Designing an antibody Fv against HPr

The target is the phosphocarrier protein HPr from Bacillota: MEKVTVTVVNAVGLHARPASLLTKLVKGFECDIEVYKNGNDNKRHQPKSILSIMALGAVQGDKLTFEAKGKDEKEAIKAIEDFVRNGCGE

The starting Fv, with VH and VL each numbered sequentially: VH: EVQLVESGGGLVQPGRSLRLSCTASGFTFSKYAMDWVRQAPGKGLEWVAEILTKEDDYHTEYAESVKGRFTISRDDSKSIVYLQMNSLRTEDTALYYCTRLKLELGSFYFVLYFDVWGKGTTVTVSS VL: DIQMTQSPSSVSASVGDRVTITCRASQSIEDQLNWYQQKPGKAPKLLIYKASSLESGVPSRFSGSGSGTDFTLTISSLQPEDFASYFCQQGYNYPFTFGGGTKVEME

Backbone model:
Amino acid sequence: MEKVTVTVVNAVGLHARPASLLTKLVKGFECDIEVYKNGNDNKRHQPKSILSIMALGAVQGDKLTFEAKGKDEKEAIKAIEDFVRNGCGE
Amino acid sequence: EVQLVESGGGLVQPGRSLRLSCTASGFTFSKYAMDWVRQAPGKGLEWVAEILTKEDDYHTEYAESVKGRFTISRDDSKSIVYLQMNSLRTEDTALYYCTRLKLELGSFYFVLYFDVWGKGTTVTVSS
Amino acid sequence: DIQMTQSPSSVSASVGDRVTITCRASQSIEDQLNWYQQKPGKAPKLLIYKASSLESGVPSRFSGSGSGTDFTLTISSLQPEDFASYFCQQGYNYPFTFGGGTKVEME
Repeated sequence: MEKVTVTVVNAVGLHARPASLLTKLVKGFECDIEVYKNGNDNKRHQPKSILSIMALGAVQGDKLTFEAKGKDEKEAIKAIEDFVRNGCGE
Repeated sequence: EVQLVESGGGLVQPGRSLRLSCTASGFTFSKYAMDWVRQAPGKGLEWVAEILTKEDDYHTEYAESVKGRFTISRDDSKSIVYLQMNSLRTEDTALYYCTRLKLELGSFYFVLYFDVWGKGTTVTVSS
Repeated sequence: DIQMTQSPSSVSASVGDRVTITCRASQSIEDQLNWYQQKPGKAPKLLIYKASSLESGVPSRFSGSGSGTDFTLTISSLQPEDFASYFCQQGYNYPFTFGGGTKVEME
């Protein structure tokens, strides 16, 4: 299992567009991936789903923790970290 | 063919509870997020709640006006979505629609909209 | 929350008229704007999604335009079945919100 915590930099948060771009990235990996906000690990969301990411309610400045478990977990976590830090394609 | 049928509305006093049901048919219910949208008499539309699929751990979202009082749930084996409405207020008086959320995916884009609506069930909250 | 302001609240028009309805978002919603038609006593029906895309089966006299904060629904030549209420809705972020509606009624 690999994990990373990154800060949301998007001014409007993870609205429809950054959510869709993050989901597209995450769907490229085989591992199981979960995300939670600001240390609240009992309320987990599925980044392979646009609606689940939008429901996370992440706003600028929130800390997101991604956990990946499976064959490509290291590659997934590195890609996610880089993508989110750079504003989810915005 | 695709159909949503709401039930469970009625007249209740403020502070009381009601449970709405919506029975779906003609599509694979378990693959769709489902919503409630309400319309007060002579007024516009207000989104109330949404429940996601099993793949999304059945996550729920609520309008601020109902958060803490209403609970959306679903039973995929029966193709039913529910709305438990507690601590009802007169401003909750409305026609309640069950809706199906559609996600359209393109190469670079997606969009969300309510593509199927039921006929609604009326909730009247009055002293 | 993203507030959707719709105008006018009502329009009196005749068959054959061009009708224009506007919708303004309190912040940019890009093109994540949908239009619904609601006839009296009926549930809403999707007309347009993604600001300008016509839903299957919707007549070509309906069109949508706009992006960002300002959006327009146009009926190029009003037909008898078009007397109804029209609502915009943003699908950009939770909570999803609707405009207040525009009632198009016979003059």

All structures and binding changes described here are computed predictions, not measurements.

1. VH His59 to Arg replaces a residue that rests against target His45 and hydrogen-bonds to the target's Arg44 backbone. The variant shows no predicted gain or loss, so the starting design remains the incumbent, the best so far. Arg keeps both contacts and adds a hydrogen bond to His45, perhaps offset by contacts lost elsewhere.

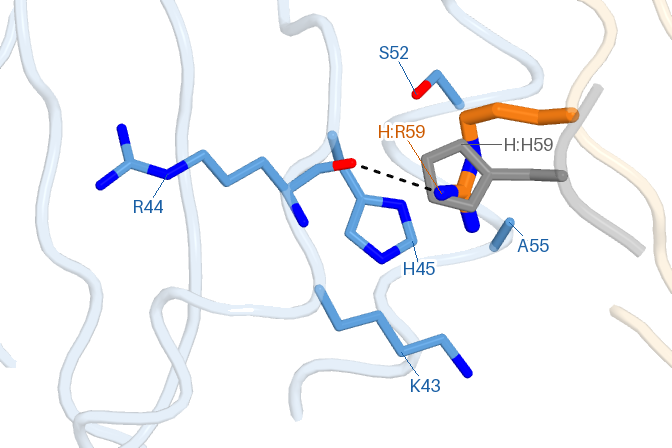
VH His59 (gray) to Arg (orange), with target residues, including Arg44 and His45, in blue. Here and below, any dashes link polar atoms that lie close in one sampled model; some don't hold up in repeat predictions, and the text doesn't count them.

2. VH His59 to Gln comes with VL Gln32 to Leu, at a position grazing target Ala16. In the model, the pair neither helps nor hurts binding and is set aside. VH Gln59 trades the Arg44 bond for hydrogen bonds to target His45 and Ser52, plausibly an even exchange, while the leucine stays peripheral.

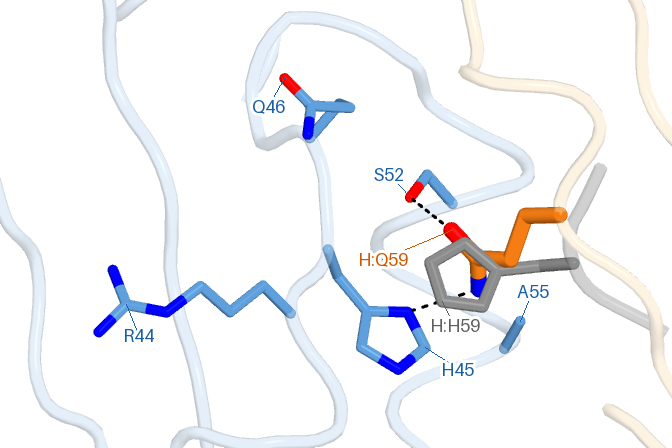
VH His59 to Gln, with target Arg44, His45 and Ser52.

3. VH Leu52 to Ala shortens a side chain lying against target Leu51, and VL Tyr92 to Arg replaces a residue hydrogen-bonded to target His15 and, backbone to backbone, Ala16. The bottom line is unchanged predicted binding, and the incumbent stays. The pose shifts: Ala hardly reaches Leu51 and Arg touches His15 without either bond, but new VH contacts may compensate.

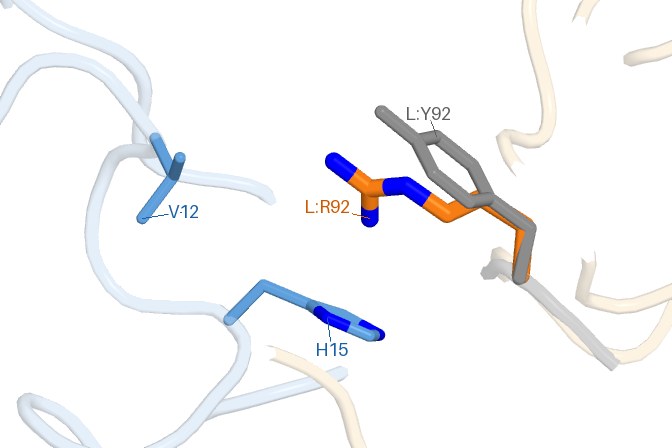
VL Tyr92 to Arg near target Val12 and His15, with the old binder laid onto the new pose.

4. VL Tyr92 to Ser removes the ring that lies against target His15. It would seem to leave predicted affinity higher, and the variant becomes the incumbent. Ser keeps only the backbone bond to target Ala16. No new contact explains the gain, though a small side chain may fit more easily.

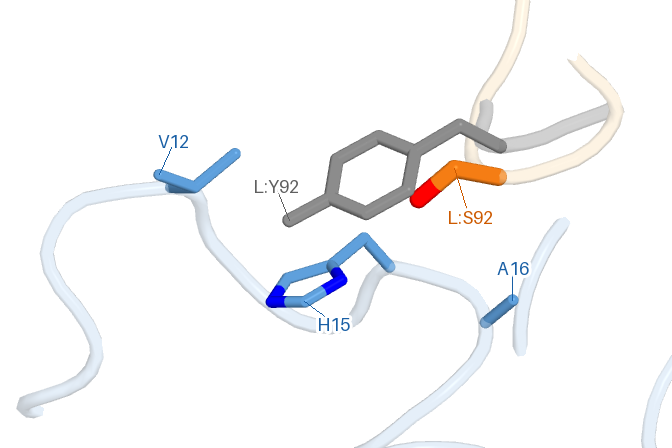
VL Tyr92 to Ser, with target His15 and Ala16.

5. VL Ser92 to Gly strips the side chain from the residue bonded to target Ala16. The variant loses predicted affinity and is discarded. That backbone bond disappears, as does the one from VH His59 to target Arg44. Glycine's flexibility may unsettle the loop.

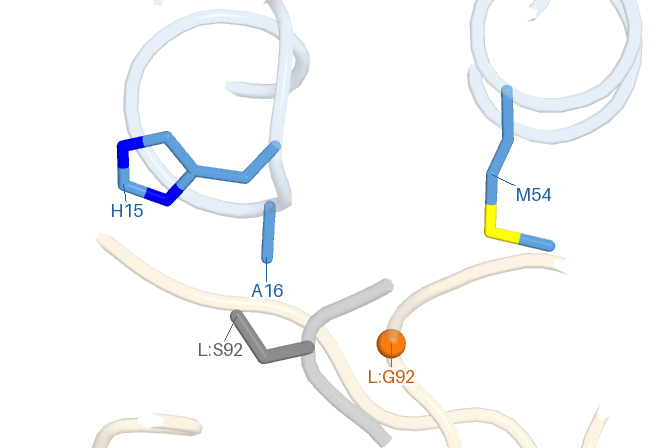
VL Ser92 to Gly, with target His15, Ala16 and Met54.

6. VH Phe108 to Asp replaces a ring skimming target Arg17 and Ser20, while VL Glu30 to Asp shortens an acid touching Arg17 near target Glu90. Together they strengthen modelled binding and are carried forward. VL Asp30 keeps the same neighbours, and VH Asp108 brushes target Ser20, Leu21 and Lys24. An acid may suit this lysine-bearing edge, but neither mutation is tested alone.

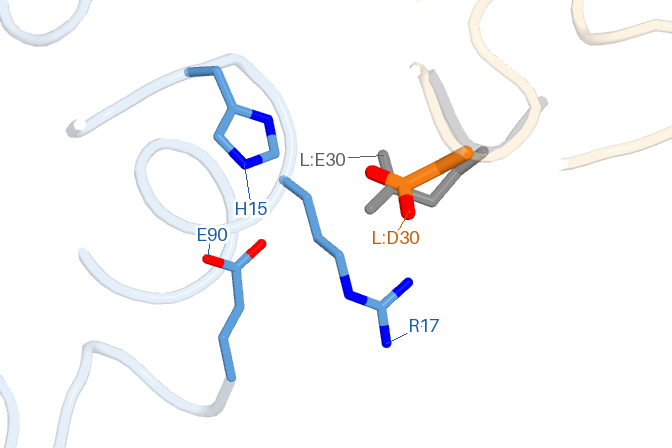
VL Glu30 to Asp, with target His15, Arg17 and Glu90.

7. VH Leu101 to Gly removes a side chain contacting target Leu51, and VL Ser92 to Asp changes a residue now hydrogen-bonded to target His15 and Ala16. This variant is dropped, as it is predicted to bind worse. Asp retains both bonds, but Gly loses contact and VH Leu112 leaves target Met54. Lost hydrophobic packing is the likelier cause.

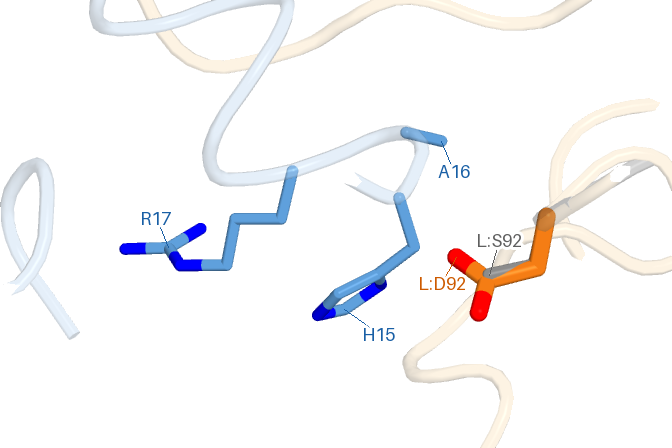
VL Ser92 to Asp, with target His15, Ala16 and Arg17.

8. VL Asp30 to Arg reverses the charge beside target Arg17 and Glu90. The mutation hurts computed binding severely and is rejected. The model finds no reliable arrangement for the complex, so new contacts cannot be read. Repulsion from Arg17 is a reasonable guess.

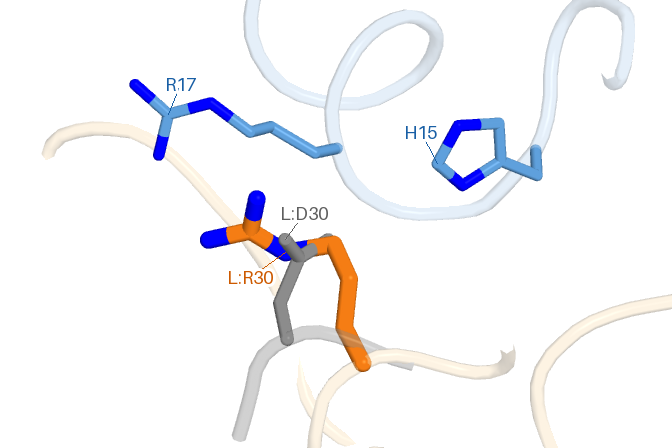
VL Asp30 to Arg, with target His15 and Arg17.

9. VH Ser107 to Asp, Tyr109 to Gly and Phe110 to Ser accompany VL Ser92 to Gly. On the target, the old VH residues respectively graze Lys24, touch Arg17 and Ser20, and touch Ser20 and Ile50; the VL serine bonds to His15 and Ala16. The result is much poorer predicted binding, and none is kept. VH Ser110 hydrogen-bonds to Ser20, but the packing of both rings is gone, and two new glycines may loosen the loops.

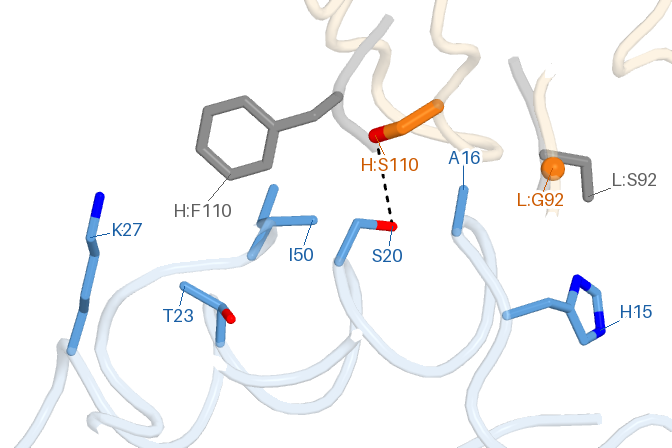
VH Phe110 to Ser and VL Ser92 to Gly, with target Ala16, Ser20 and Ile50.

10. VH His59 to Glu and Phe110 to Val join VL Asp30 to Glu and Tyr94 to Thr. Their old target partners are, respectively, Lys43 through His45, Ser20 and Ile50, Arg17, and Met54 and Ala55. Predicted affinity comes out lower, so the incumbent stands. Val misses Ile50, and Thr swaps the tyrosine's packing for a bond to the Met54 backbone. New polar contacts apparently fail to repay the lost packing.

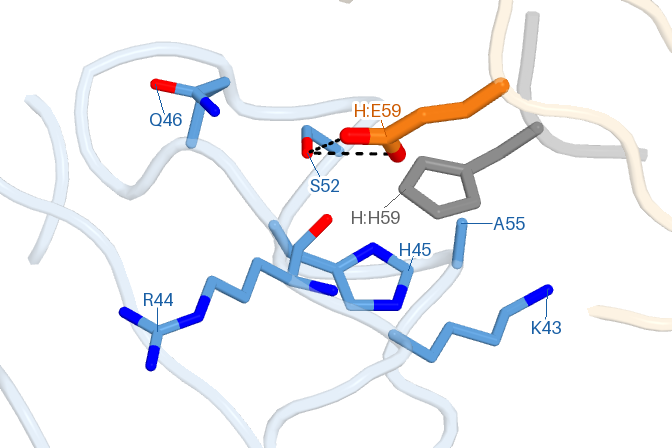
VH His59 to Glu, with target Lys43, His45 and Ser52.

11. VH Asp57 to Asn alters a hydrogen-bond partner of target Gln46, and VH Leu101 to Asn alters a packing partner of target Leu51. The variant loses a great deal of predicted affinity and is discarded. Both asparagines make only glancing contact. A polar amide is probably a poor substitute in a leucine-to-leucine contact, though the two effects are not separated here.

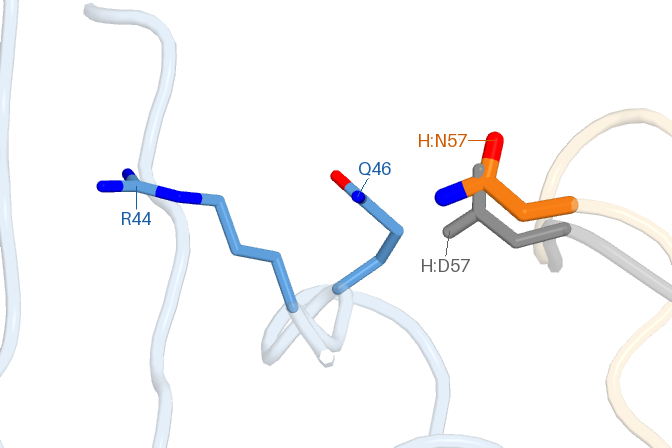
VH Asp57 to Asn, with target Arg44 and Gln46.

12. VH Asp57 to Asn now comes with VL Gln32 to Asp and Asn93 to Ala, at positions contacting target Gln46, Ala16 and His15 respectively. The combination strengthens predicted binding and becomes the incumbent. All three contacts fade, while VH Leu105 gains one with target Thr23. VL Asp32 lies near target Arg17, where its charge may help. By inference, VH Leu101 to Asn is the main liability in variant 11.

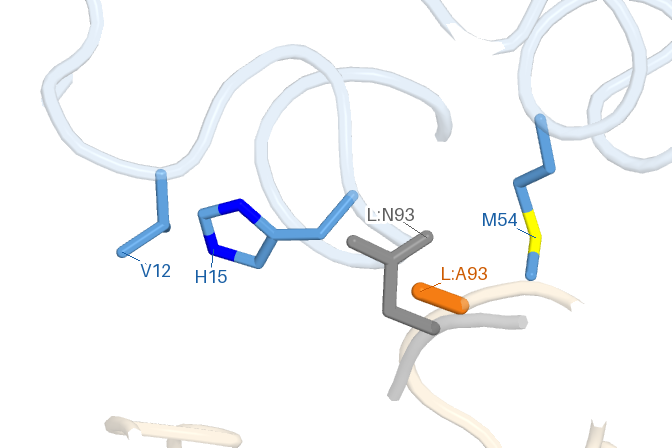
VL Asn93 to Ala, with target Val12, His15 and Met54.

13. VH Asn57 to His and VL Gln27 to Phe change residues that only brush target Gln46 and Val12 respectively. The variant is expected to bind worse and is dropped. His settles against Gln46, while Phe finds no lasting partner. The cost may lie elsewhere, as VH Leu103 and Leu105 lose contact with target Leu51 and Thr23.

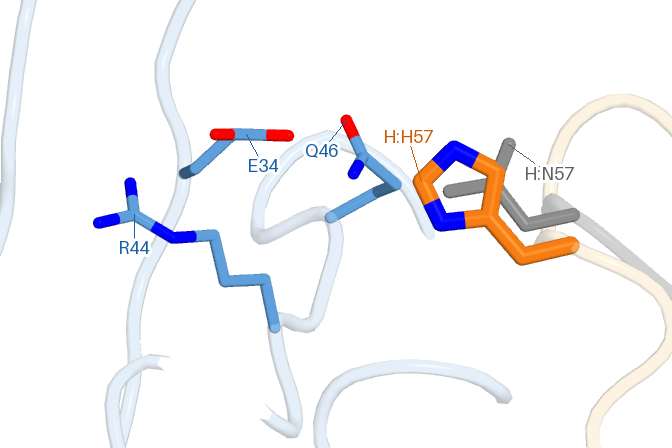
VH Asn57 to His, with target Glu34, Arg44 and Gln46.

14. VH His59 to Leu, Leu101 to Met and Ser107 to Trp change neighbours of target His45, Leu51 and Lys24, while VL Asp30 to Phe replaces an acid now hydrogen-bonded to target His15. The set hurts modelled binding and is not kept. Trp makes a backbone bond to Lys24, but Met loses Leu51, and Phe touches target Arg17 without bonding to His15. Either loss could be responsible.

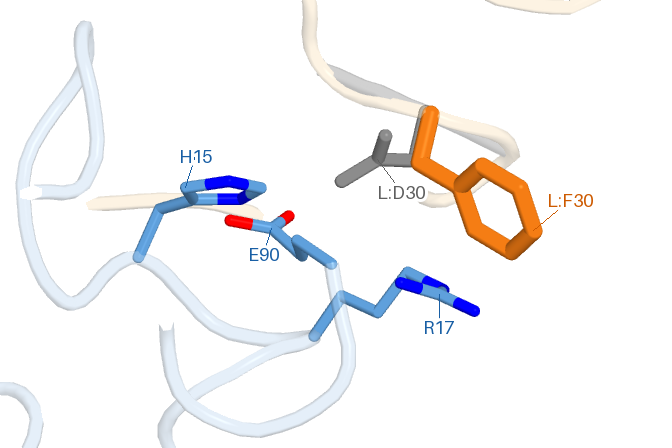
VL Asp30 to Phe, with target His15, Arg17 and Glu90.

15. VH Leu103 to Val, Ser107 to Asp, Phe110 to Ser and Leu112 to Ile reshape a loop that meets target Ala16, Ser20, Ile50, Leu51 and Met54 and skims Lys24. The bottom line is improved predicted binding, and all four are kept. Val retains Leu51 and Ile retains Met54, but packing at these positions thins, so contacts do not explain the gain. Two of the mutations also appear in variant 9, which casts suspicion on that variant's glycines.

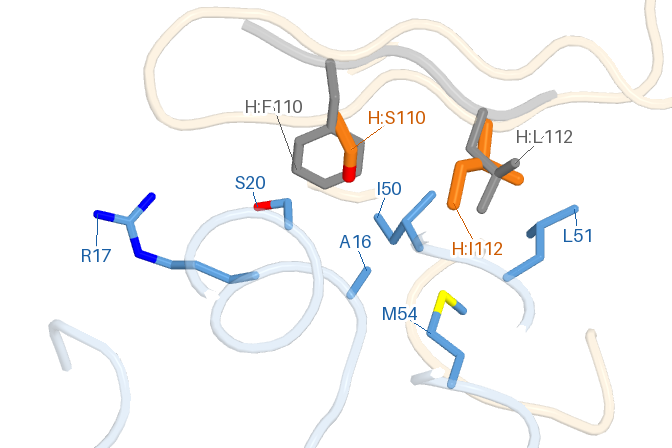
VH Phe110 to Ser and Leu112 to Ile, with target Ser20, Ile50, Leu51 and Met54.

Variant 15 is the best overall, with a confidently modelled interface and far better predicted binding than the start: VH: EVQLVESGGGLVQPGRSLRLSCTASGFTFSKYAMDWVRQAPGKGLEWVAEILTKEDNYHTEYAESVKGRFTISRDDSKSIVYLQMNSLRTEDTALYYCTRLKVELGDDYSVIYFDVWGKGTTVTVSS VL: DIQMTQSPSSVSASVGDRVTITCRASQSIDDDLNWYQQKPGKAPKLLIYKASSLESGVPSRFSGSGSGTDFTLTISSLQPEDFASYFCQQGSAYPFTFGGGTKVEME

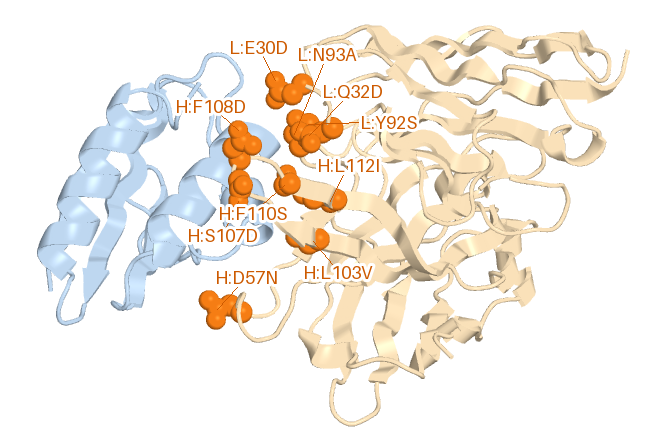
The final complex, with the target pale blue, the binder pale orange and side chains that differ from the start as orange spheres.

The predictions favor hydrophobic cover for target Leu51, Met54 and Ala55, supplied by VH Leu52, Leu101, Val103 and Ile112 and by VL Tyr94 and Phe96, with VH Leu105 against target Ser20, Thr23 and Ile50. Every variant replacing VH Leu101 fares worse, although none changes it alone.

Around this patch, they favor small polar residues: VL Ser92 at target Ala16, VL Asp30 at target His15 and Arg17, and the unchanged VH Asp56 at target Ser49. VH position 59 accepts His, Arg or Gln, and VH positions 108 and 110 need not be aromatic. The clearest things to avoid are Arg at VL position 30 and Gly at VL position 92, and extra hydrogen bonds alone are no assurance of better predicted binding.